The binder covered a surface made mostly of loops on its target, a C40 family peptidase from Leptotrichia. Aromatic side chains lay there among serines, threonines and positively charged residues. The binder, a helical miniprotein of 81 residues, met this surface mainly with its third helix.

Target sequence: MTSSGAASTAVRDQIISFAQTKLGSPYVWGATGPNTFDCSGFVGYVFKKAANVSLPRVSSSQATFKPRISSMNMTKGDLVFFETTGKGRISHVGIYMGNRQFIHASSGSRRVTVSSLDSNFYNKTFRWAINPFSS

Starting binder sequence: SRLAAAKAELRRLWRRGERLERRAKAGEAKTRAFQRDAREHERDIRKLMRVVYDLPPGNDKLRLIYSLNLLLTDLREAKAQ

In silico complex, binder last:
Amino acid sequence: MTSSGAASTAVRDQIISFAQTKLGSPYVWGATGPNTFDCSGFVGYVFKKAANVSLPRVSSSQATFKPRISSMNMTKGDLVFFETTGKGRISHVGIYMGNRQFIHASSGSRRVTVSSLDSNFYNKTFRWAINPFSS
Amino acid sequence: SRLAAAKAELRRLWRRGERLERRAKAGEAKTRAFQRDAREHERDIRKLMRVVYDLPPGNDKLRLIYSLNLLLTDLREAKAQ
């Protein structure tokens, strides 16, 4: 197990627990918290508040600031990235919760919500994951 | 159909957004003409967003919503040139 140089399971649990306190918060383009969020603003807010980790502001930059990992190697607290427009650029991000679920600020649902990587839309649009604690 | 009309309007806005991006890269971002056109573009994006939210649920609706959000992001970047 090489995760000893990365965040402990406890820090990852804290990220998920804190993210869940924001369920139902409205989606607002450009928002970064504490009460409204866009997708990358939500992820940035959660990581800063729960783990004191600063992430890039936009999802496309969040998608490249650490090495990619495959969906087979994801653990809770990893970031999951999607290309949701057909234009070939990363355009959405969420926080993996395990069991093929992720929490995200969704413009489609207009709120912070939990969605499944096995849903038709998110299955087709998923691209890769990142361990935000990797070295 | 309303979906077909929304897709057509998205394509129009996408082309206009690309033109605005080229104008910004050419040094026009601080001109009054650019700023006026950027405000009009944002207004049209938000107008289409309201229409799209009224569409029935489905993958096409989601793709339109995400595309309109990306247009807003691209416009912000162009204005910051």

All structures and binding outcomes described here were predicted by computation, and none was observed in an experiment. Each variant was made from, and compared with, the best design so far, called the template.

## Variant 1: Arg63Val

Arg63Val, in the binder's third helix, was predicted to be helpful. The arginine had lain against the target's Thr85 and hydrogen-bonded to its backbone. Valine gave up the bond but kept the nonpolar contact, which suggested that a compact side chain served this spot better than a long, flexible, charged one. This variant became the template.

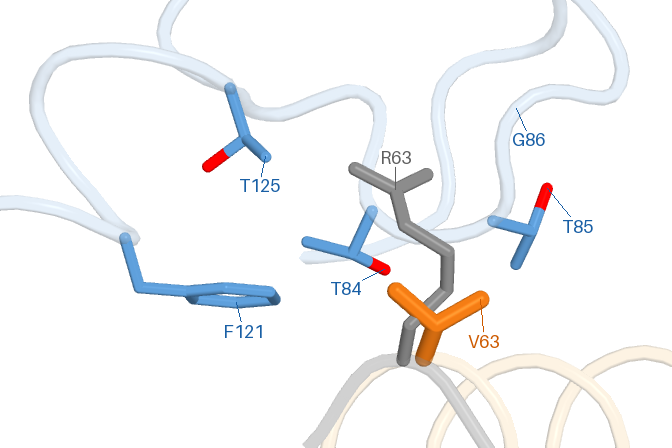
Arg63Val near the target's Thr84, Thr85 and Phe121, with the old side chain gray, the new one orange and target residues blue. The close-ups each come from a single predicted structure, whose polar contacts are dashed; the text counts only contacts that most of the models share.

## Variant 2: Met49Lys + Asn69Asp

The prediction for Met49Lys + Asn69Asp was that the pair would be helpful. In the second helix, Met49 had made no lasting contact, whereas lysine just reached the target's Tyr27, Trp29 and Ser107. In the third, Asp69 preserved the asparagine's hydrogen bonds to those same residues and its contact with the aromatic rings. The binder's Tyr53 also gained a hydrogen bond to Ser107. The polar network may have tightened, but neither change could be credited alone. Both were carried forward.

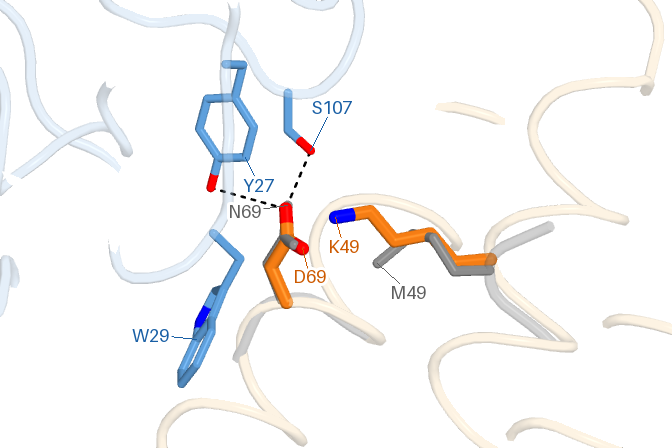
Met49Lys and Asn69Asp beside the target's Tyr27, Trp29 and Ser107.

## Variant 3: Trp14Tyr + Tyr66Gln

Trp14Tyr + Tyr66Gln was predicted to be harmful. In the first helix, tyrosine rested against the target's Lys87 as tryptophan had. In the third, Tyr66 had fitted against the target's Thr84, His92 and Phe121 and hydrogen-bonded to Tyr122. Glutamine bonded to Thr84 and Ser107 but lost the aromatic partners, while the binder's Tyr53 and Asp69 each lost a bond to Ser107. The missing ring was the likelier cause, although the pairing left this unproven.

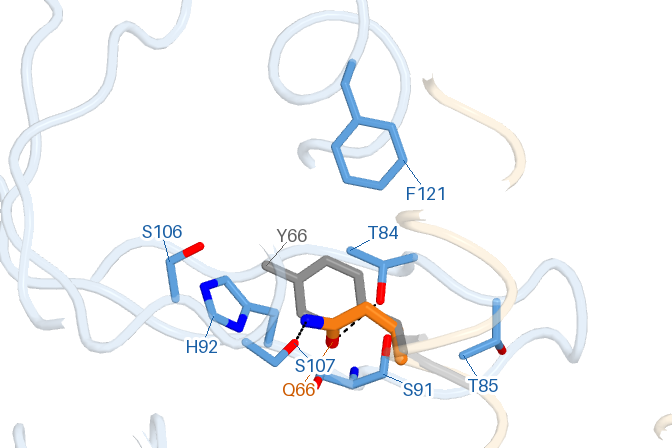
Tyr66Gln among the target's Thr84, His92, Ser107 and Phe121.

## Variant 4: Glu21Thr + Asn59Asp

Together, Glu21Thr + Asn59Asp were predicted to be harmless, with no clear gain. Position 21, in the first helix, held no target contact either way. Asp59, in the third, was similar in shape to asparagine and kept its hydrogen bond to the target's Asn120 and its contact with Phe121. The binder's Leu70 slipped away from the target's Thr85 without evident cost. The template was unchanged.

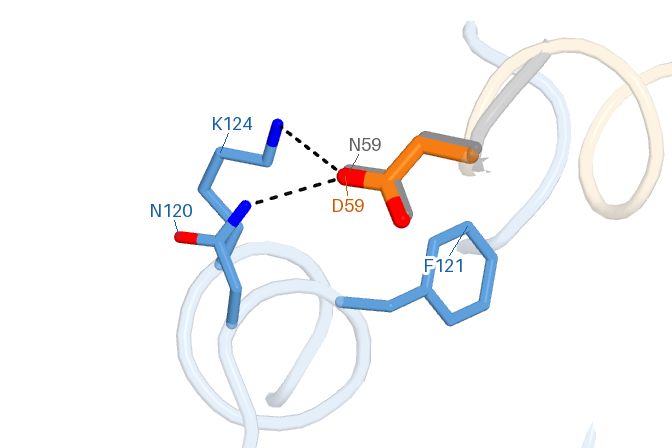
Asn59Asp beside the target's Asn120, Phe121 and Lys124.

## Variant 5: Leu72Ala

Shortening a third-helix side chain with Leu72Ala proved harmful in the prediction. Both residues touched the target's Trp29, but a methyl group can cover much less of an indole ring than leucine can. The loss of buried nonpolar surface probably explained the result, and leucine stayed.

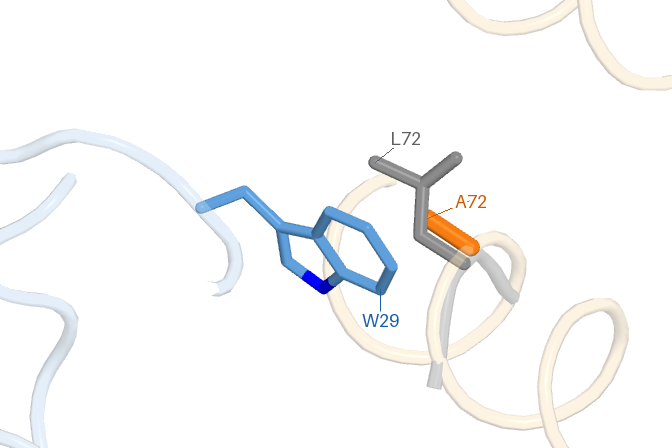
Leu72Ala next to the target's Trp29.

## Variant 6: Asp54Gly

Asp54Gly was predicted to be harmless. Neither residue engaged the target from this second-helix position. Glycine tends to weaken helices, but no clear penalty or benefit appeared, and the change was not kept.

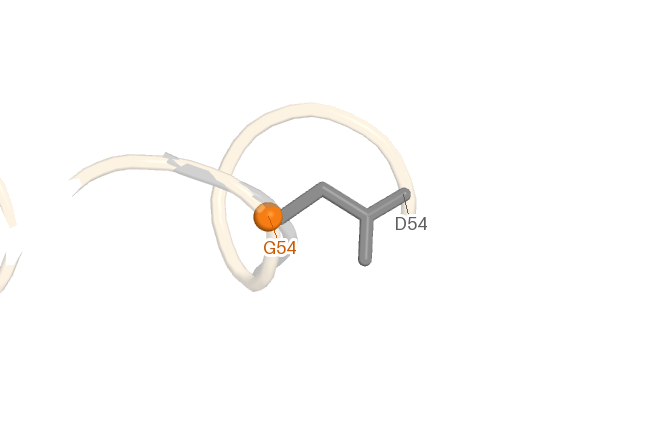
Asp54Gly, with no target residue near enough to be drawn.

## Variant 7: Asn59Asp

On its own, Asn59Asp was predicted to be neutral. The aspartate stayed against the target's Phe121, but this time exchanged the hydrogen bond to Asn120 for a salt bridge with Lys124. One polar interaction apparently offset the other, so the template retained asparagine.

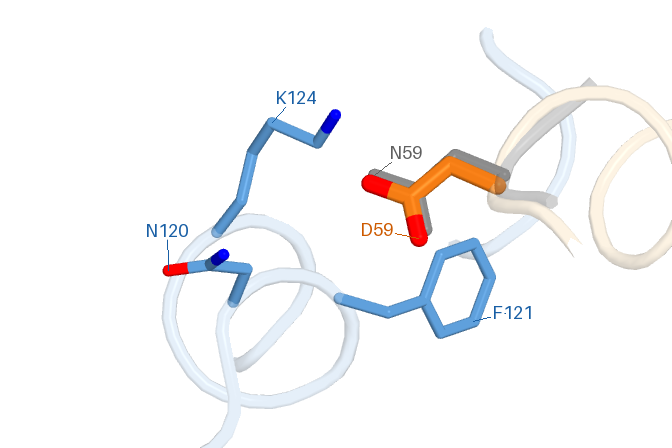
Asn59Asp with the target's Asn120, Phe121 and Lys124.

## Variant 8: Tyr53Lys + Leu72Phe

A strongly harmful effect was predicted for Tyr53Lys + Leu72Phe. From the second helix, Tyr53 had hydrogen-bonded to the target's Ser107, including its backbone, and leaned against Arg110. Lysine lost these interactions and put a positive charge near the arginine. Phe72 still met the target's Trp29, and new contacts from the binder's Ile65 and Tyr66 to the target's Gly108 and Ser107 did not compensate. Lost bonds and repulsion were plausible causes, though a poor fit of phenylalanine could not be excluded.

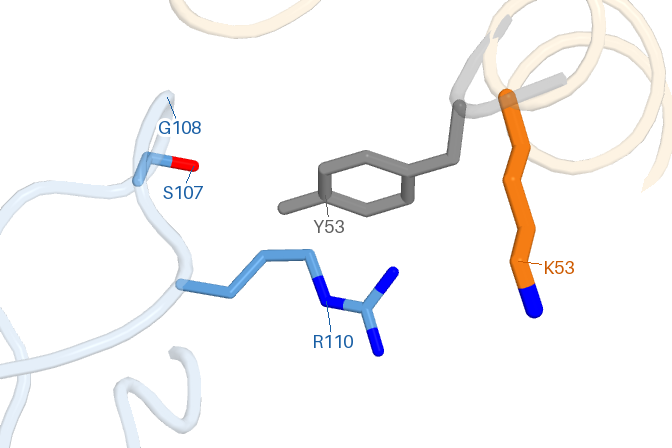
Tyr53Lys near the target's Ser107, Gly108 and Arg110.

## Variant 9: Gly58Ser

Gly58Ser left predicted binding essentially unchanged. The position lay in the binder's loop before the third helix, where neither glycine nor serine had a lasting target contact. The template stayed as it was.

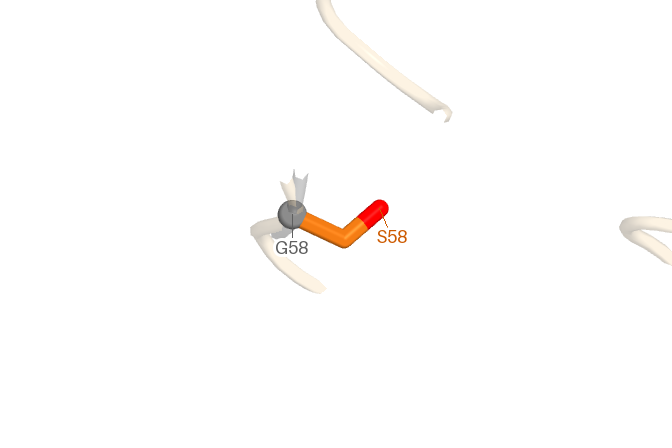
Gly58Ser, with no target residue within drawing range.

## Variant 10: Gly58Ser + Leu68Ala

The combination Gly58Ser + Leu68Ala was predicted to be helpful. Neither position engaged the target before or after, yet the binder's Lys49 gained a hydrogen bond to the target's Ser107, and its Ile65 settled against Gly108. Since Gly58Ser alone had been neutral, the benefit probably came from Leu68Ala, by itself or with the serine. A smaller side chain in the third helix may have let the helices shift into a better fit. Both changes entered the template.

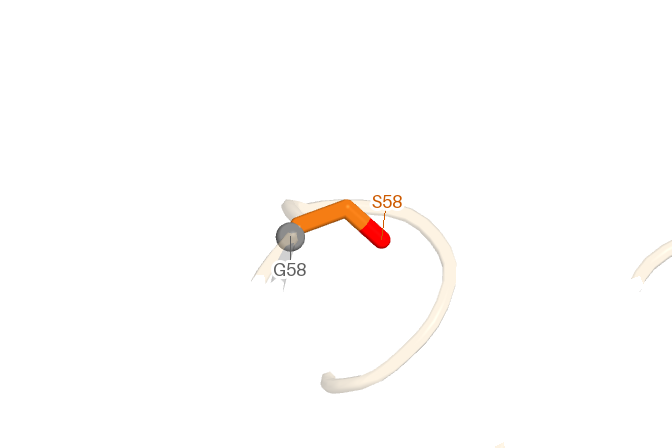
Gly58Ser in close-up, with no target residue close enough to appear.

## Variant 11: Tyr66Val

Tyr66Val was predicted to be very harmful. Valine only grazed the target's Thr84, Thr85, Ser91 and Ser107, abandoning tyrosine's contacts with His92 and Phe121 and its hydrogen bond to Tyr122. The binder's Lys49, Tyr53 and Ile65 also lost interactions with the target's Ser107 and Gly108. As with glutamine earlier, the replacement seemed unable to supply the reach and flat surface of the ring.

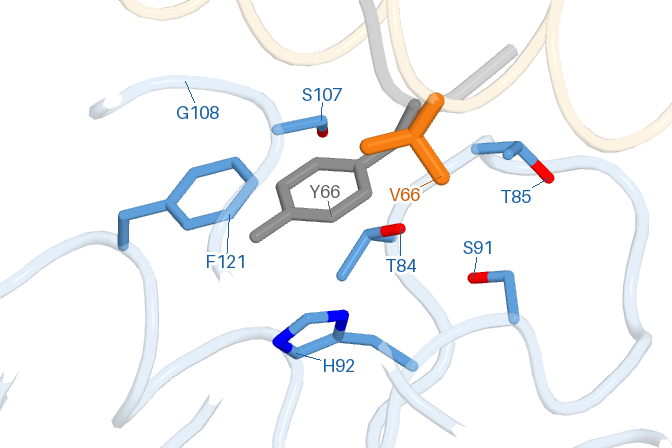
Tyr66Val surrounded by the target's Thr84, Thr85, His92, Ser107 and Phe121.

## Variant 12: Asp74Ser

In the third helix, Asp74Ser was computed to be harmful. Aspartate had formed a salt bridge with the target's Arg89, which the uncharged serine scarcely reached. The binder's Glu77 took up a bridge to that arginine, but apparently could not make up the loss. The bond from the binder's Lys49 to the target's Ser107 also disappeared.

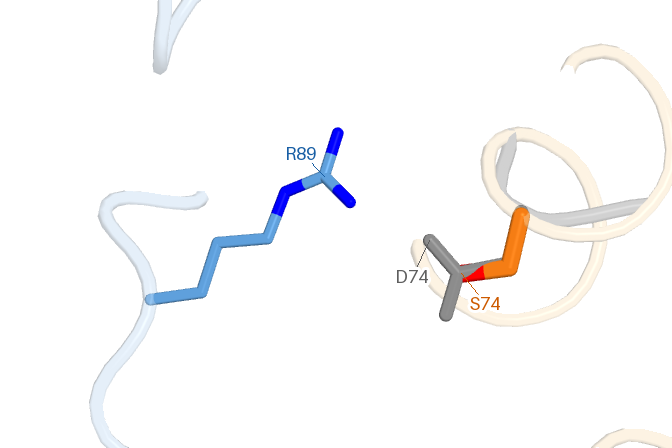
Asp74Ser facing the target's Arg89.

## Variant 13: Leu70Ala + Leu72Gly

Leu70Ala + Leu72Gly carried a prediction of severe harm. Leu70 had nestled against the target's Thr85 and Arg89, and Leu72 against Trp29, but their replacements only brushed these partners. The binder's Lys49 and Ile65 also lost their hold on the target's Ser107 and Gly108. Reduced nonpolar contact probably mattered, and glycine may have loosened the helix, though each change's share was unknown.

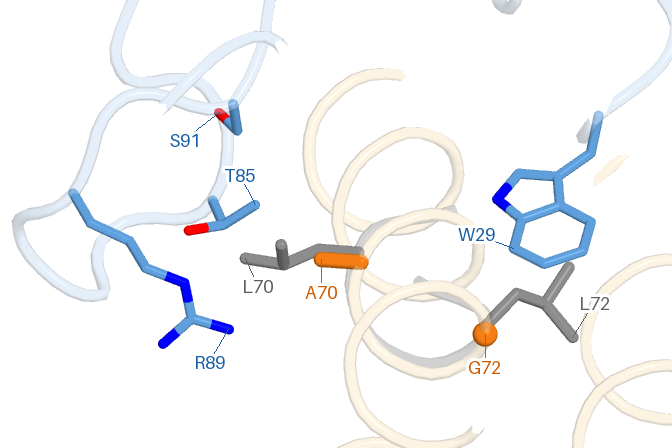
Leu70Ala and Leu72Gly with the target's Trp29, Thr85 and Arg89.

## Variant 14: Arg46Glu

Reversing a second-helix charge with Arg46Glu was predicted to be harmful. Arginine had only skimmed the target's Trp29, and glutamate made no lasting contact. The binder's Tyr66 gained contact with the target's Ser107, while its Lys49 and Ile65 lost their interactions with Ser107 and Gly108. The arginine's slight contact hardly explained the outcome, so the effect may have been indirect.

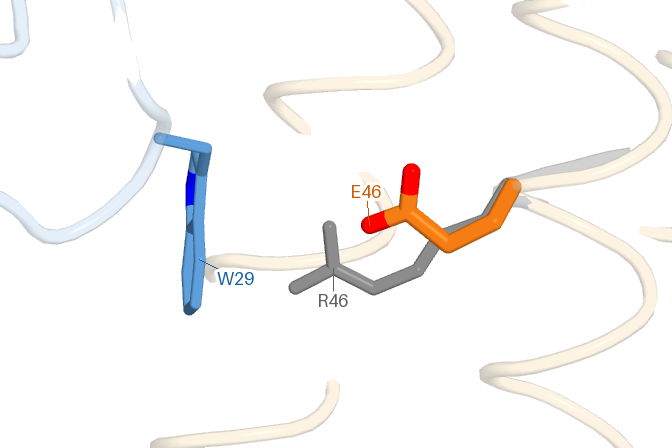
Arg46Glu near the target's Trp29.

## Variant 15: Arg46Val + Asp74Tyr

Arg46Val + Asp74Tyr also came out as harmful in the prediction. Valine did not reach the target's Trp29, and tyrosine lay against Arg89 in place of the salt bridge. Again the binder's Glu77 bridged to that arginine, and its Lys49 lost the bond to the target's Ser107. Both positions had suffered from earlier replacements, so either could have been responsible.

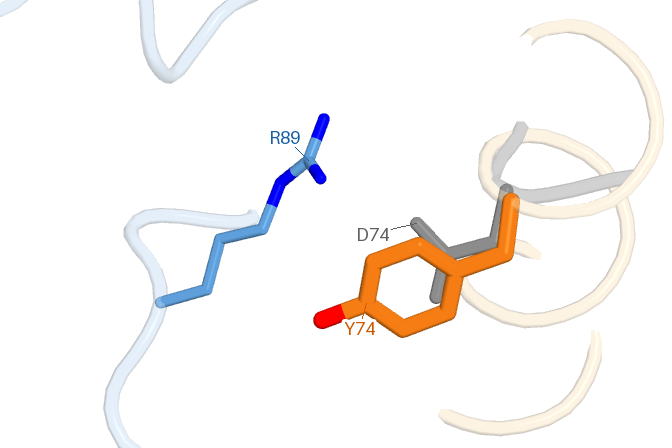
Asp74Tyr beside the target's Arg89.

## Variant 16: Val63Leu + Leu70Trp

Val63Leu + Leu70Trp was predicted to be highly harmful. Leu63 kept valine's contact with the target's Thr85. Trp70 retained Thr85 and Arg89, reached the target's Val58 and Ser91, and hydrogen-bonded to the Ser91 backbone. The binder's Tyr66 also gained contact with the target's Ser107. These added contacts did not explain the decline. Crowding by either larger side chain was possible, and neither was kept.

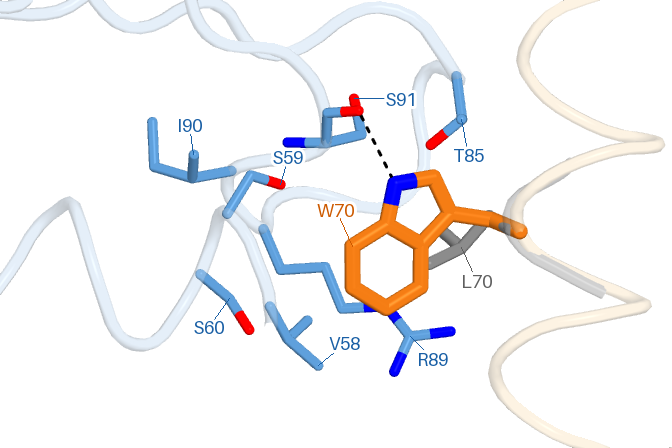
Leu70Trp among the target's Val58, Thr85, Arg89 and Ser91.

## The final design and the target's preferences

The best design was variant 10, which carried Met49Lys + Gly58Ser + Arg63Val + Leu68Ala + Asn69Asp. It was predicted to bind far better than the starting design, and its interface was modelled with confidence.

Final binder sequence: SRLAAAKAELRRLWRRGERLERRAKAGEAKTRAFQRDAREHERDIRKLKRVVYDLPPSNDKLVLIYSADLLLTDLREAKAQ

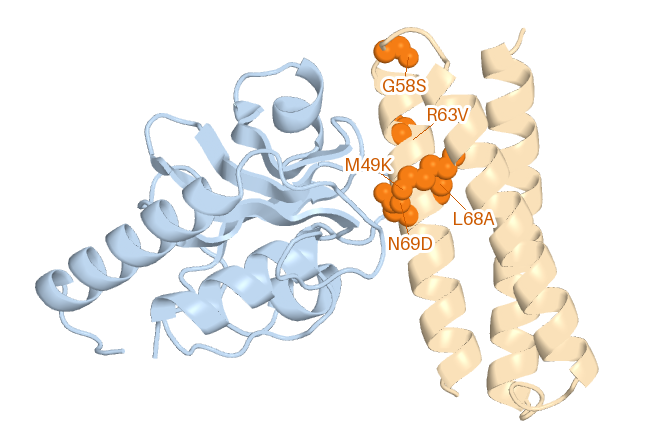
The final complex, with the target pale blue, the binder pale orange and side chains that differ from the start shown as orange spheres.

The predictions favored a third helix anchored by tyrosine at binder position 66, against the target's His92 and Phe121 and bonded to Tyr122. They favored moderately sized nonpolar residues around it: valine at 63 against the target's Thr85, leucine at 70 against Thr85 and Arg89, and leucine at 72 against Trp29. The evidence for position 70 came only from paired changes.

Among polar interactions, the predictions favored aspartate at binder position 74, opposite the target's Arg89, and a network around the target's Ser107 formed by the binder's Lys49, Tyr53 and Asp69, whose separate roles were not isolated. Binder position 59 accepted asparagine or aspartate. Away from direct contact, alanine at 68 was favored when paired with serine at 58.

The predictions argued against removing the ring at binder position 66, shrinking Leu72, or replacing Asp74 or Arg46. Less certainly, they disfavored a positive charge at 53 near the target's Arg110, and extra bulk at 63 and 70 together, even when it added contacts.